# A nanobody at the surface of a DinB-like protein

The starting design is a 123-residue nanobody that sits across a loop and neighbouring helices of its target, a DinB-like domain-containing protein from Micrococcaceae. All structures and outcomes here are computed predictions, not experimental measurements.

Target: MAVSEGDPVKADLLWIADDFRNIVSSARSDELDLPSNGTRWTNRQLLFHMALGQNIALAGIPLLGLFSRLPPPAPRYWSKLLDSCARPYNWVNWAGSAAGGQVLKPERMRGMMDRTTRITVAWYDHADNKALGRGMTMPIRWDPYFLPWMSRRDILEWAPKHYRHHRAQLSLTTLPSLPPSKSPPN

Starting nanobody: QVQLQESGGGLVQAGGSLRVSCAASGRTDSIYRMAWFRQAPGKEREFLAAMRDDGVTNYGDSVRGRFTISRDYAKNSVDLQLDGLRPEDTAVYYCAAVARFRLGGYRLAEVYWGQGTQVTVSS

Backbone model:
Amino acid sequence: MAVSEGDPVKADLLWIADDFRNIVSSARSDELDLPSNGTRWTNRQLLFHMALGQNIALAGIPLLGLFSRLPPPAPRYWSKLLDSCARPYNWVNWAGSAAGGQVLKPERMRGMMDRTTRITVAWYDHADNKALGRGMTMPIRWDPYFLPWMSRRDILEWAPKHYRHHRAQLSLTTLPSLPPSKSPPN
Amino acid sequence: QVQLQESGGGLVQAGGSLRVSCAASGRTDSIYRMAWFRQAPGKEREFLAAMRDDGVTNYGDSVRGRFTISRDYAKNSVDLQLDGLRPEDTAVYYCAAVARFRLGGYRLAEVYWGQGTQVTVSS
Repeated sequence: MAVSEGDPVKADLLWIADDFRNIVSSARSDELDLPSNGTRWTNRQLLFHMALGQNIALAGIPLLGLFSRLPPPAPRYWSKLLDSCARPYNWVNWAGSAAGGQVLKPERMRGMMDRTTRITVAWYDHADNKALGRGMTMPIRWDPYFLPWMSRRDILEWAPKHYRHHRAQLSLTTLPSLPPSKSPPN
Repeated sequence: QVQLQESGGGLVQAGGSLRVSCAASGRTDSIYRMAWFRQAPGKEREFLAAMRDDGVTNYGDSVRGRFTISRDYAKNSVDLQLDGLRPEDTAVYYCAAVARFRLGGYRLAEVYWGQGTQVTVSS
């Protein structure tokens, strides 16, 4: 029923909150407005976008629950509609993170990340395999890590991929090193 | 709205020097920060140096003391002087600009990139 310690999903969510806290606390204020690597965002804006990604994953929990209860044509039509709007979505995604990064101070972004993580982990600790298995068809043009169909477990596993992808784009000289990746045990 | 063109790359011997330049066009009055990055094959882009419109500079740790960012008002460009070059400095060097724009009464920042210029340092 509840997910126990050592779960890789829970471990990743907790690691993200801790890593984000370290990045924000060590970031030099004069580097927050430098370009991030290869993006249309500054580091400040990219930090906001990284925190926003965790909120997208949290919002996915009730949305995937809702859409998984509809007759299958409804979520398929909805995801196709959203996919056809990829260009306006991309502009809104960019502009929203640009605005959010300019108005929300990094300390507030850290608070948002901590709150989002607490809520997500609290839900995850009580989720069973049926709850985690609920999902829907996704607009795959919106994110390179989206799958054509994603369960709640898939969206929670998407969150660290999105986070790490953007973390690599930060141009902060104080960016903490990532631990070396490990092969899973046999 | 902003276009960037790097120039000045080329082949240079180890220990040598090279000057790369970044010319901006379009809405250049909206630019408030220019920066230089580089990307070696198989590596992430690396921050090198930046200059604000008031002249304040920032340098990455790996290049402090060897690279110098400056503005050339005659050419309307932001230059990076590369001194004491080593083979590990071989990379594509990219210029970036941070520009202001308005959206719904908000003043926001947008980042623009050049296409890069190749610097190759031979042993």

Numbering runs sequentially along each chain, without an antibody scheme. The binder's Ala35, Phe37, Ala96, Val98, Val111 and Trp113 gather around target Pro35, and Val111 forms a backbone-to-backbone hydrogen bond with target Arg40.

The binder's third variable loop, CDR3, also reaches the helices: Phe101 rests on target Trp94, Leu103 on Trp91, and Leu108 on Ala98, Ala99 and Gln102. Binder Glu110 makes a salt bridge to target Arg40.

Each candidate edits the template, meaning the best design so far, and is compared with it. Edits carry forward only where stated.

## Around the target loop

Consider Y32E, in CDR1, which is predicted to improve binding. Neither tyrosine nor glutamate holds a steady target contact here, although neighbouring binder Arg33 gains packing against target Asp33. The benefit may therefore be indirect. This candidate becomes the template.

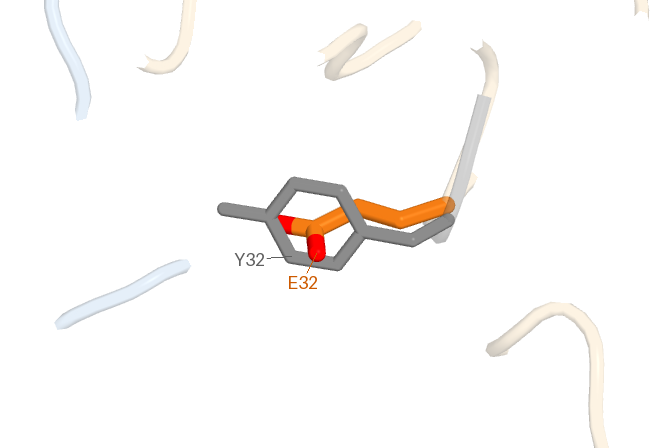
Y32E, with the old side chain gray and the new one orange; target residues, otherwise blue, are too distant to appear. These views use one predicted model apiece and draw its polar contacts as dashes; the text goes by what most predictions agree on, which may be fewer bonds.

Predicted affinity after N58Q/V98P/F101Y stands far below the template's. The original residues meet target Asp30, Pro35 and Trp94 respectively, but the candidate cannot be placed reliably. Proline may distort the base of CDR3, though no single edit can be blamed.

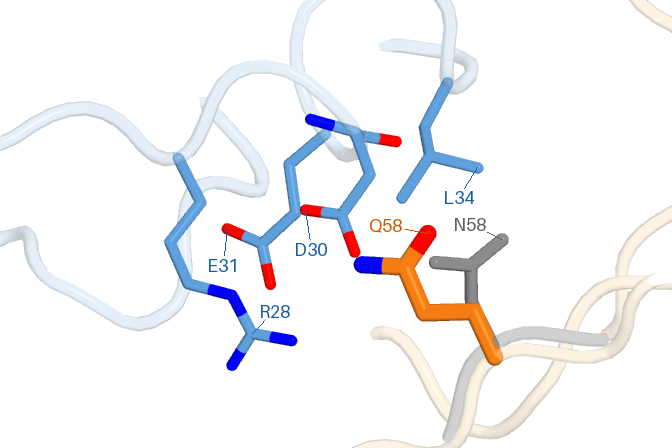
N58Q, laid onto the template's pose, near target Arg28, Asp30, Glu31 and Leu34.

With A109L, in CDR3, the binder is expected to hold tighter than the template. Leucine keeps alanine's backbone hydrogen bond to target Gln45 and also reaches Asp33, Thr42 and Gln102, plausibly filling space against the carbon portions of these polar residues. A close approach between like charges, binder Arg64 and target Arg28, disappears too. The edit is kept.

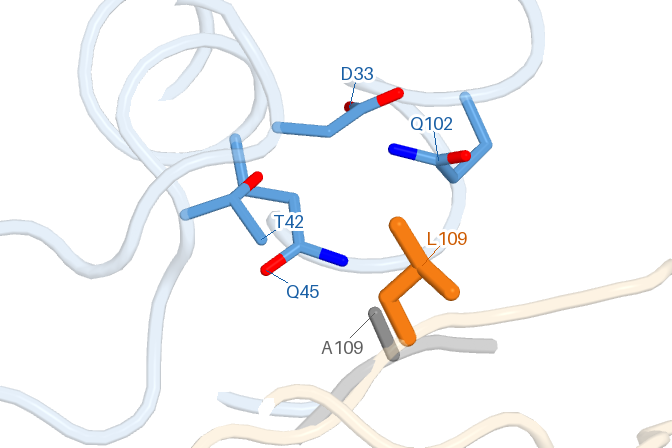
A109L among target Asp33, Thr42, Gln45 and Gln102.

Consider N58L, in CDR2, which leaves modelled binding about the same. A hydrogen bond to target Asp30 gives way to packing against Asp30 and Leu34, apparently an even trade. The template retains Asn58.

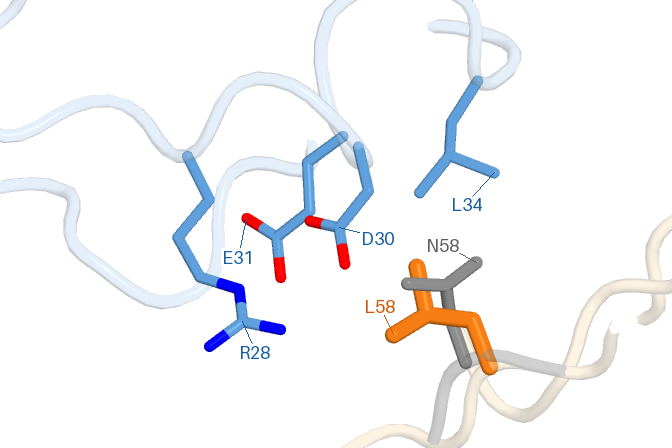
N58L beside target Asp30 and Leu34.

Computed affinity after R33S/N58H/V98I falls far below the template's. Binder Ser33 loses arginine's hold on target Asp33 and Leu34, and His58 loses the hydrogen bond to Asp30. Ile98 touches target Leu34 as well as Pro35, but the three edits' effects cannot be separated.

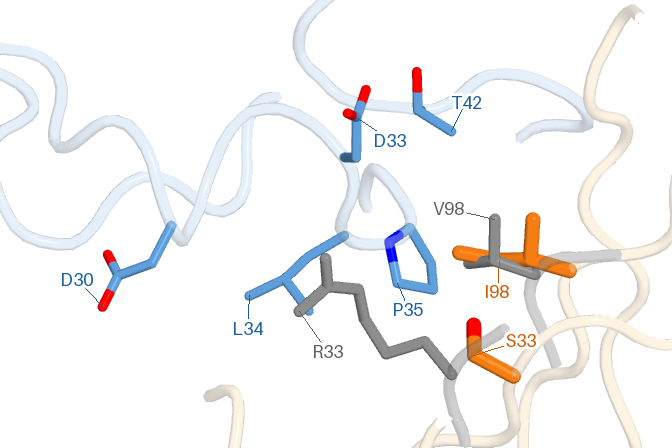
V98I and R33S near target Asp33, Leu34 and Pro35.

A35F gives a binder predicted to be much looser than the template. This CDR1 alanine lies against target Pro35, and with phenylalanine no dependable pose emerges. The cluster probably has no room for the added ring.

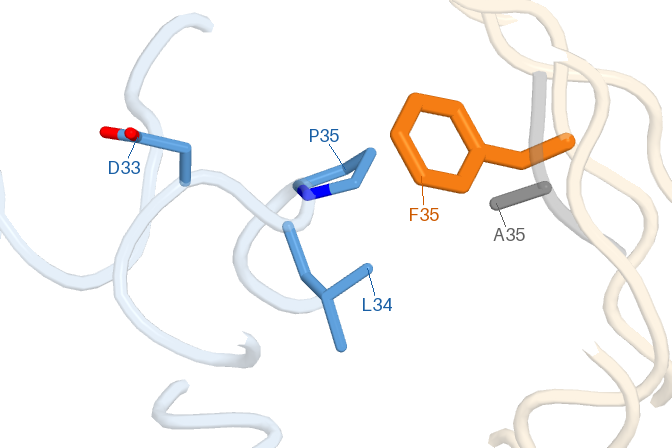
A35F beside target Asp33, Leu34 and Pro35.

## CDR3 and the CDR2 edge

Take D29F/L109Y/V111L, which sharply worsens predicted binding. Binder Asp29 has no stable target contact, whereas Leu109 and Val111 both supply packing and backbone hydrogen bonds. Enlarging both could crowd target Thr42, but the pose is too uncertain to tell.

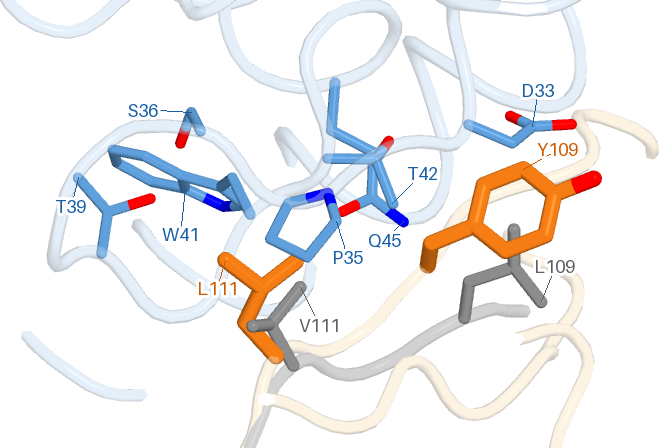
L109Y and V111L, laid onto the template's pose, near target Pro35, Thr42 and Gln45.

Expected affinity after R107N stands roughly level with the template's. Arginine only grazes target Gln102, and asparagine makes no lasting contact, so this CDR3 side chain seems to contribute little. The template stays unchanged.

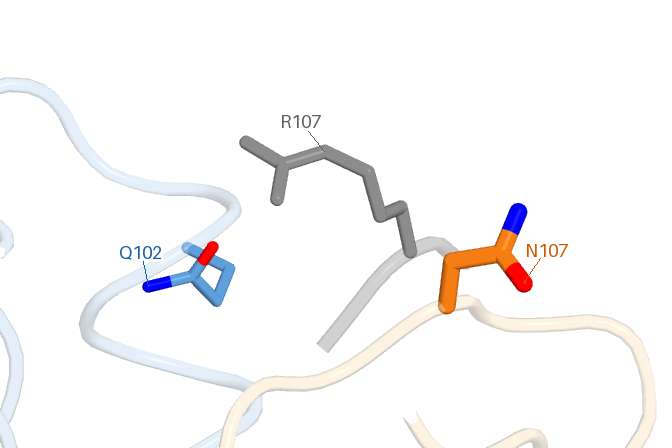
R107N near target Gln102.

With V98F, the binder is modelled as far looser than the template. Valine sits against target Pro35, while the phenylalanine candidate finds no convincing placement. As at binder position 35, an aromatic ring seems too bulky.

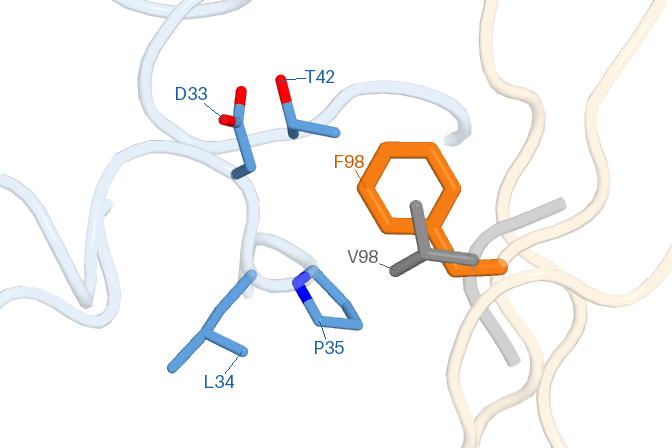
V98F near target Leu34, Pro35 and Thr42.

Consider N58P, which is predicted to weaken binding. Proline gives up the hydrogen bond to target Asp30 and only brushes Asp30 and Leu34. Unlike leucine, it seems to offer too little in exchange, even though binder Ala50 gains contact with target Leu34.

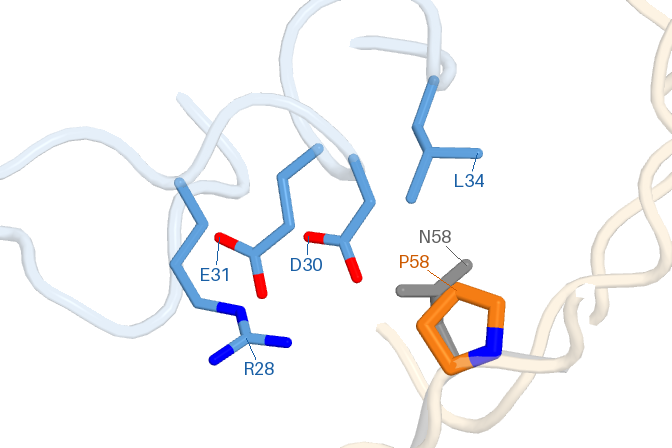
N58P beside target Asp30 and Leu34.

Computed affinity after V111W drops far below the template's. Valine nestles among target Pro35, Arg40, Trp41 and Thr42, and tryptophan leaves the pose unresolved. Its bulk may keep the two backbones from pairing.

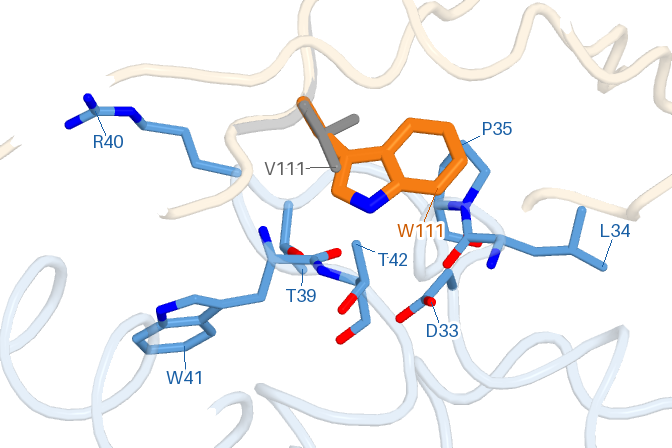
V111W, laid onto the template's pose, among target Pro35, Arg40, Trp41 and Thr42.

L109S yields a binder expected to be looser than the template. The backbone hydrogen bond to target Gln45 survives, but packing against Asp33, Thr42 and Gln102 vanishes. This supports the idea that leucine's value lies in filling that space.

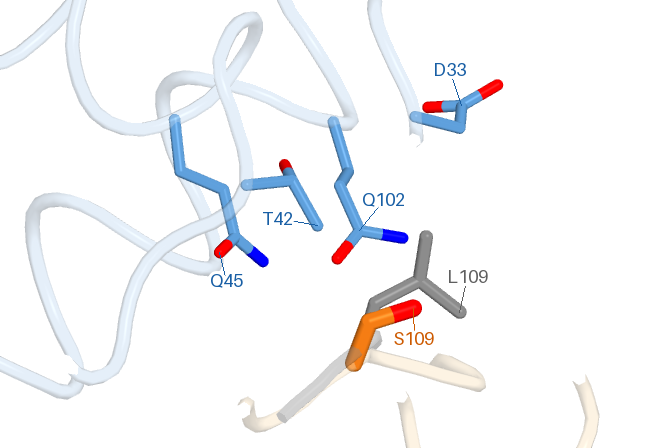
L109S among target Asp33, Thr42, Gln45 and Gln102.

## Across the loop and helices

Consider N58L/Y106F/R107N, which improves predicted binding. Binder Leu58 lies against target Asp30 and Leu34, Phe106 gains a hydrophobic contact with target Val103, and Asn107 just skims Gln102. N58L and R107N were each about neutral alone, which points toward Y106F, although the edits may depend on one another. All three enter the template.

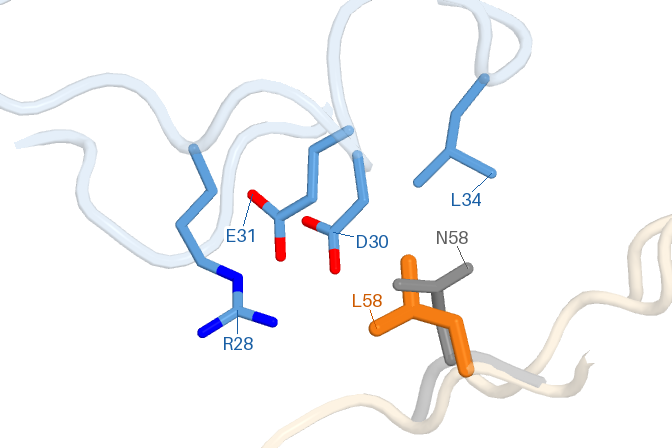
N58L near target Arg28, Asp30, Glu31 and Leu34.

Modelled affinity after A50K/L58D/E110I stands below the template's. Binder Lys50 gains a hydrogen bond to the backbone of target Asp30, but Asp58 puts a negative charge near that same acidic residue. Ile110 touches target Arg40 without glutamate's salt bridge. Either electrostatic cost could outweigh the gain.

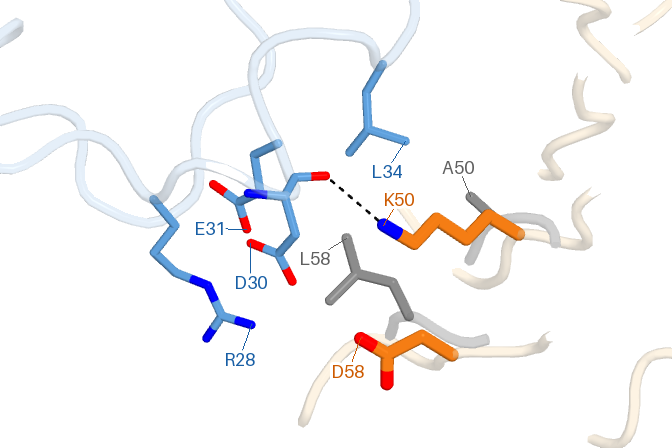
L58D and A50K near target Asp30 and Leu34.

With F101L/L103I/L109G, the binder is predicted to be far looser than the template. Leu101 and Ile103 still meet target Trp94 and Trp91, while Gly109 keeps only its backbone bond to Gln45. Binder Leu108 also loses target Gln102. Lost packing and glycine's flexibility are plausible causes, though the other two edits may contribute.

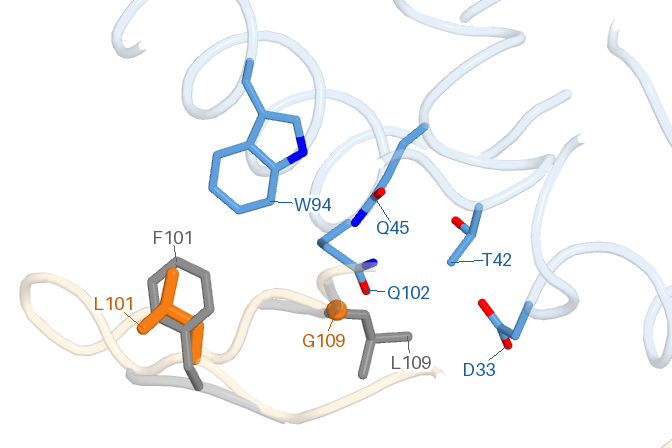
L109G and F101L with target Asp33, Thr42, Gln45, Trp94 and Gln102.

Take N107E/L108G/L109Y, which greatly worsens computed binding. The pose shifts: this stretch of CDR3 leaves its site around target Gln102 for Pro144, Tyr145, Leu147 and Lys161. New hydrogen bonds form there, but apparently cannot replace the original fit of the two leucines.

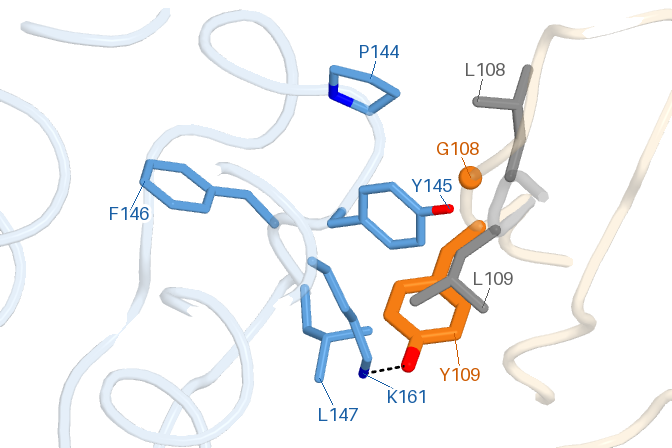
L109Y and L108G, with the old binder laid onto the candidate's pose, near target Pro144, Tyr145, Leu147 and Lys161.

Predicted affinity after L109Y alone stands below the template's. Tyrosine retains the backbone bond to target Gln45 and contact with Gln102, but loses Asp33 and Thr42. Its flat ring seems to fit less well than branched leucine, so size alone is not enough.

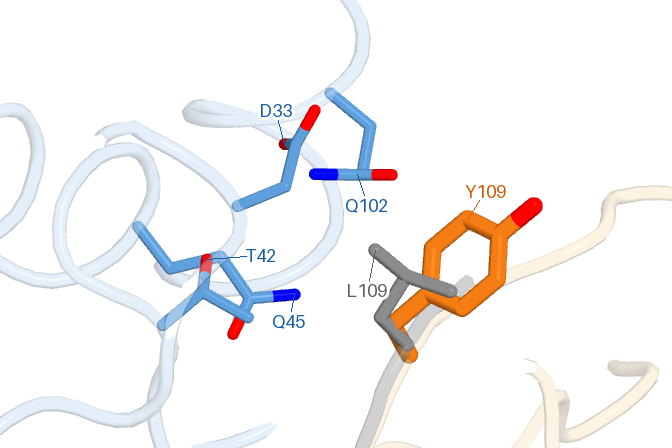
L109Y among target Asp33, Thr42, Gln45 and Gln102.

## The whole interface

The best design carries Y32E/N58L/Y106F/R107N/A109L. It has a confidently modelled interface and is predicted to bind far better than the starting nanobody.

Final nanobody: QVQLQESGGGLVQAGGSLRVSCAASGRTDSIERMAWFRQAPGKEREFLAAMRDDGVTLYGDSVRGRFTISRDYAKNSVDLQLDGLRPEDTAVYYCAAVARFRLGGFNLLEVYWGQGTQVTVSS

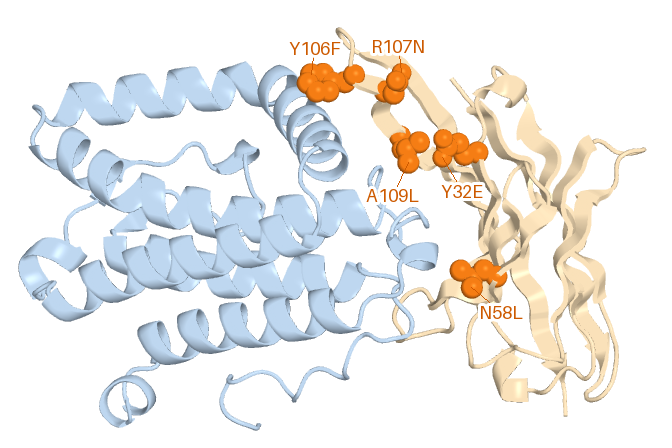
The final complex, with the target pale blue, the binder pale orange and side chains changed from the start as orange spheres.

The predictions favor compact side chains around target Pro35. Binder Ala35, Val98 and Val111 each fare badly when replaced by a large aromatic residue. Framework Phe37, Arg45, Phe47 and Trp113 also hold the target loop, although no candidate tests them.

At binder position 109, they favor leucine over alanine, serine or tyrosine. Along the target helices, the preferred design presents hydrophobic Phe101, Leu103, Phe106 and Leu108, while Glu110 pairs with target Arg40; these positions are tested only in combinations. Elsewhere in the binder, glutamate is favored over tyrosine at 32, position 58 accepts asparagine or leucine, and 107 accepts arginine or asparagine.

The predictions argue against crowding target Pro35, shrinking binder Leu109 or putting proline at binder position 58. More tentatively, they discourage placing an acid beside target Asp30 or giving up the salt bridge to target Arg40.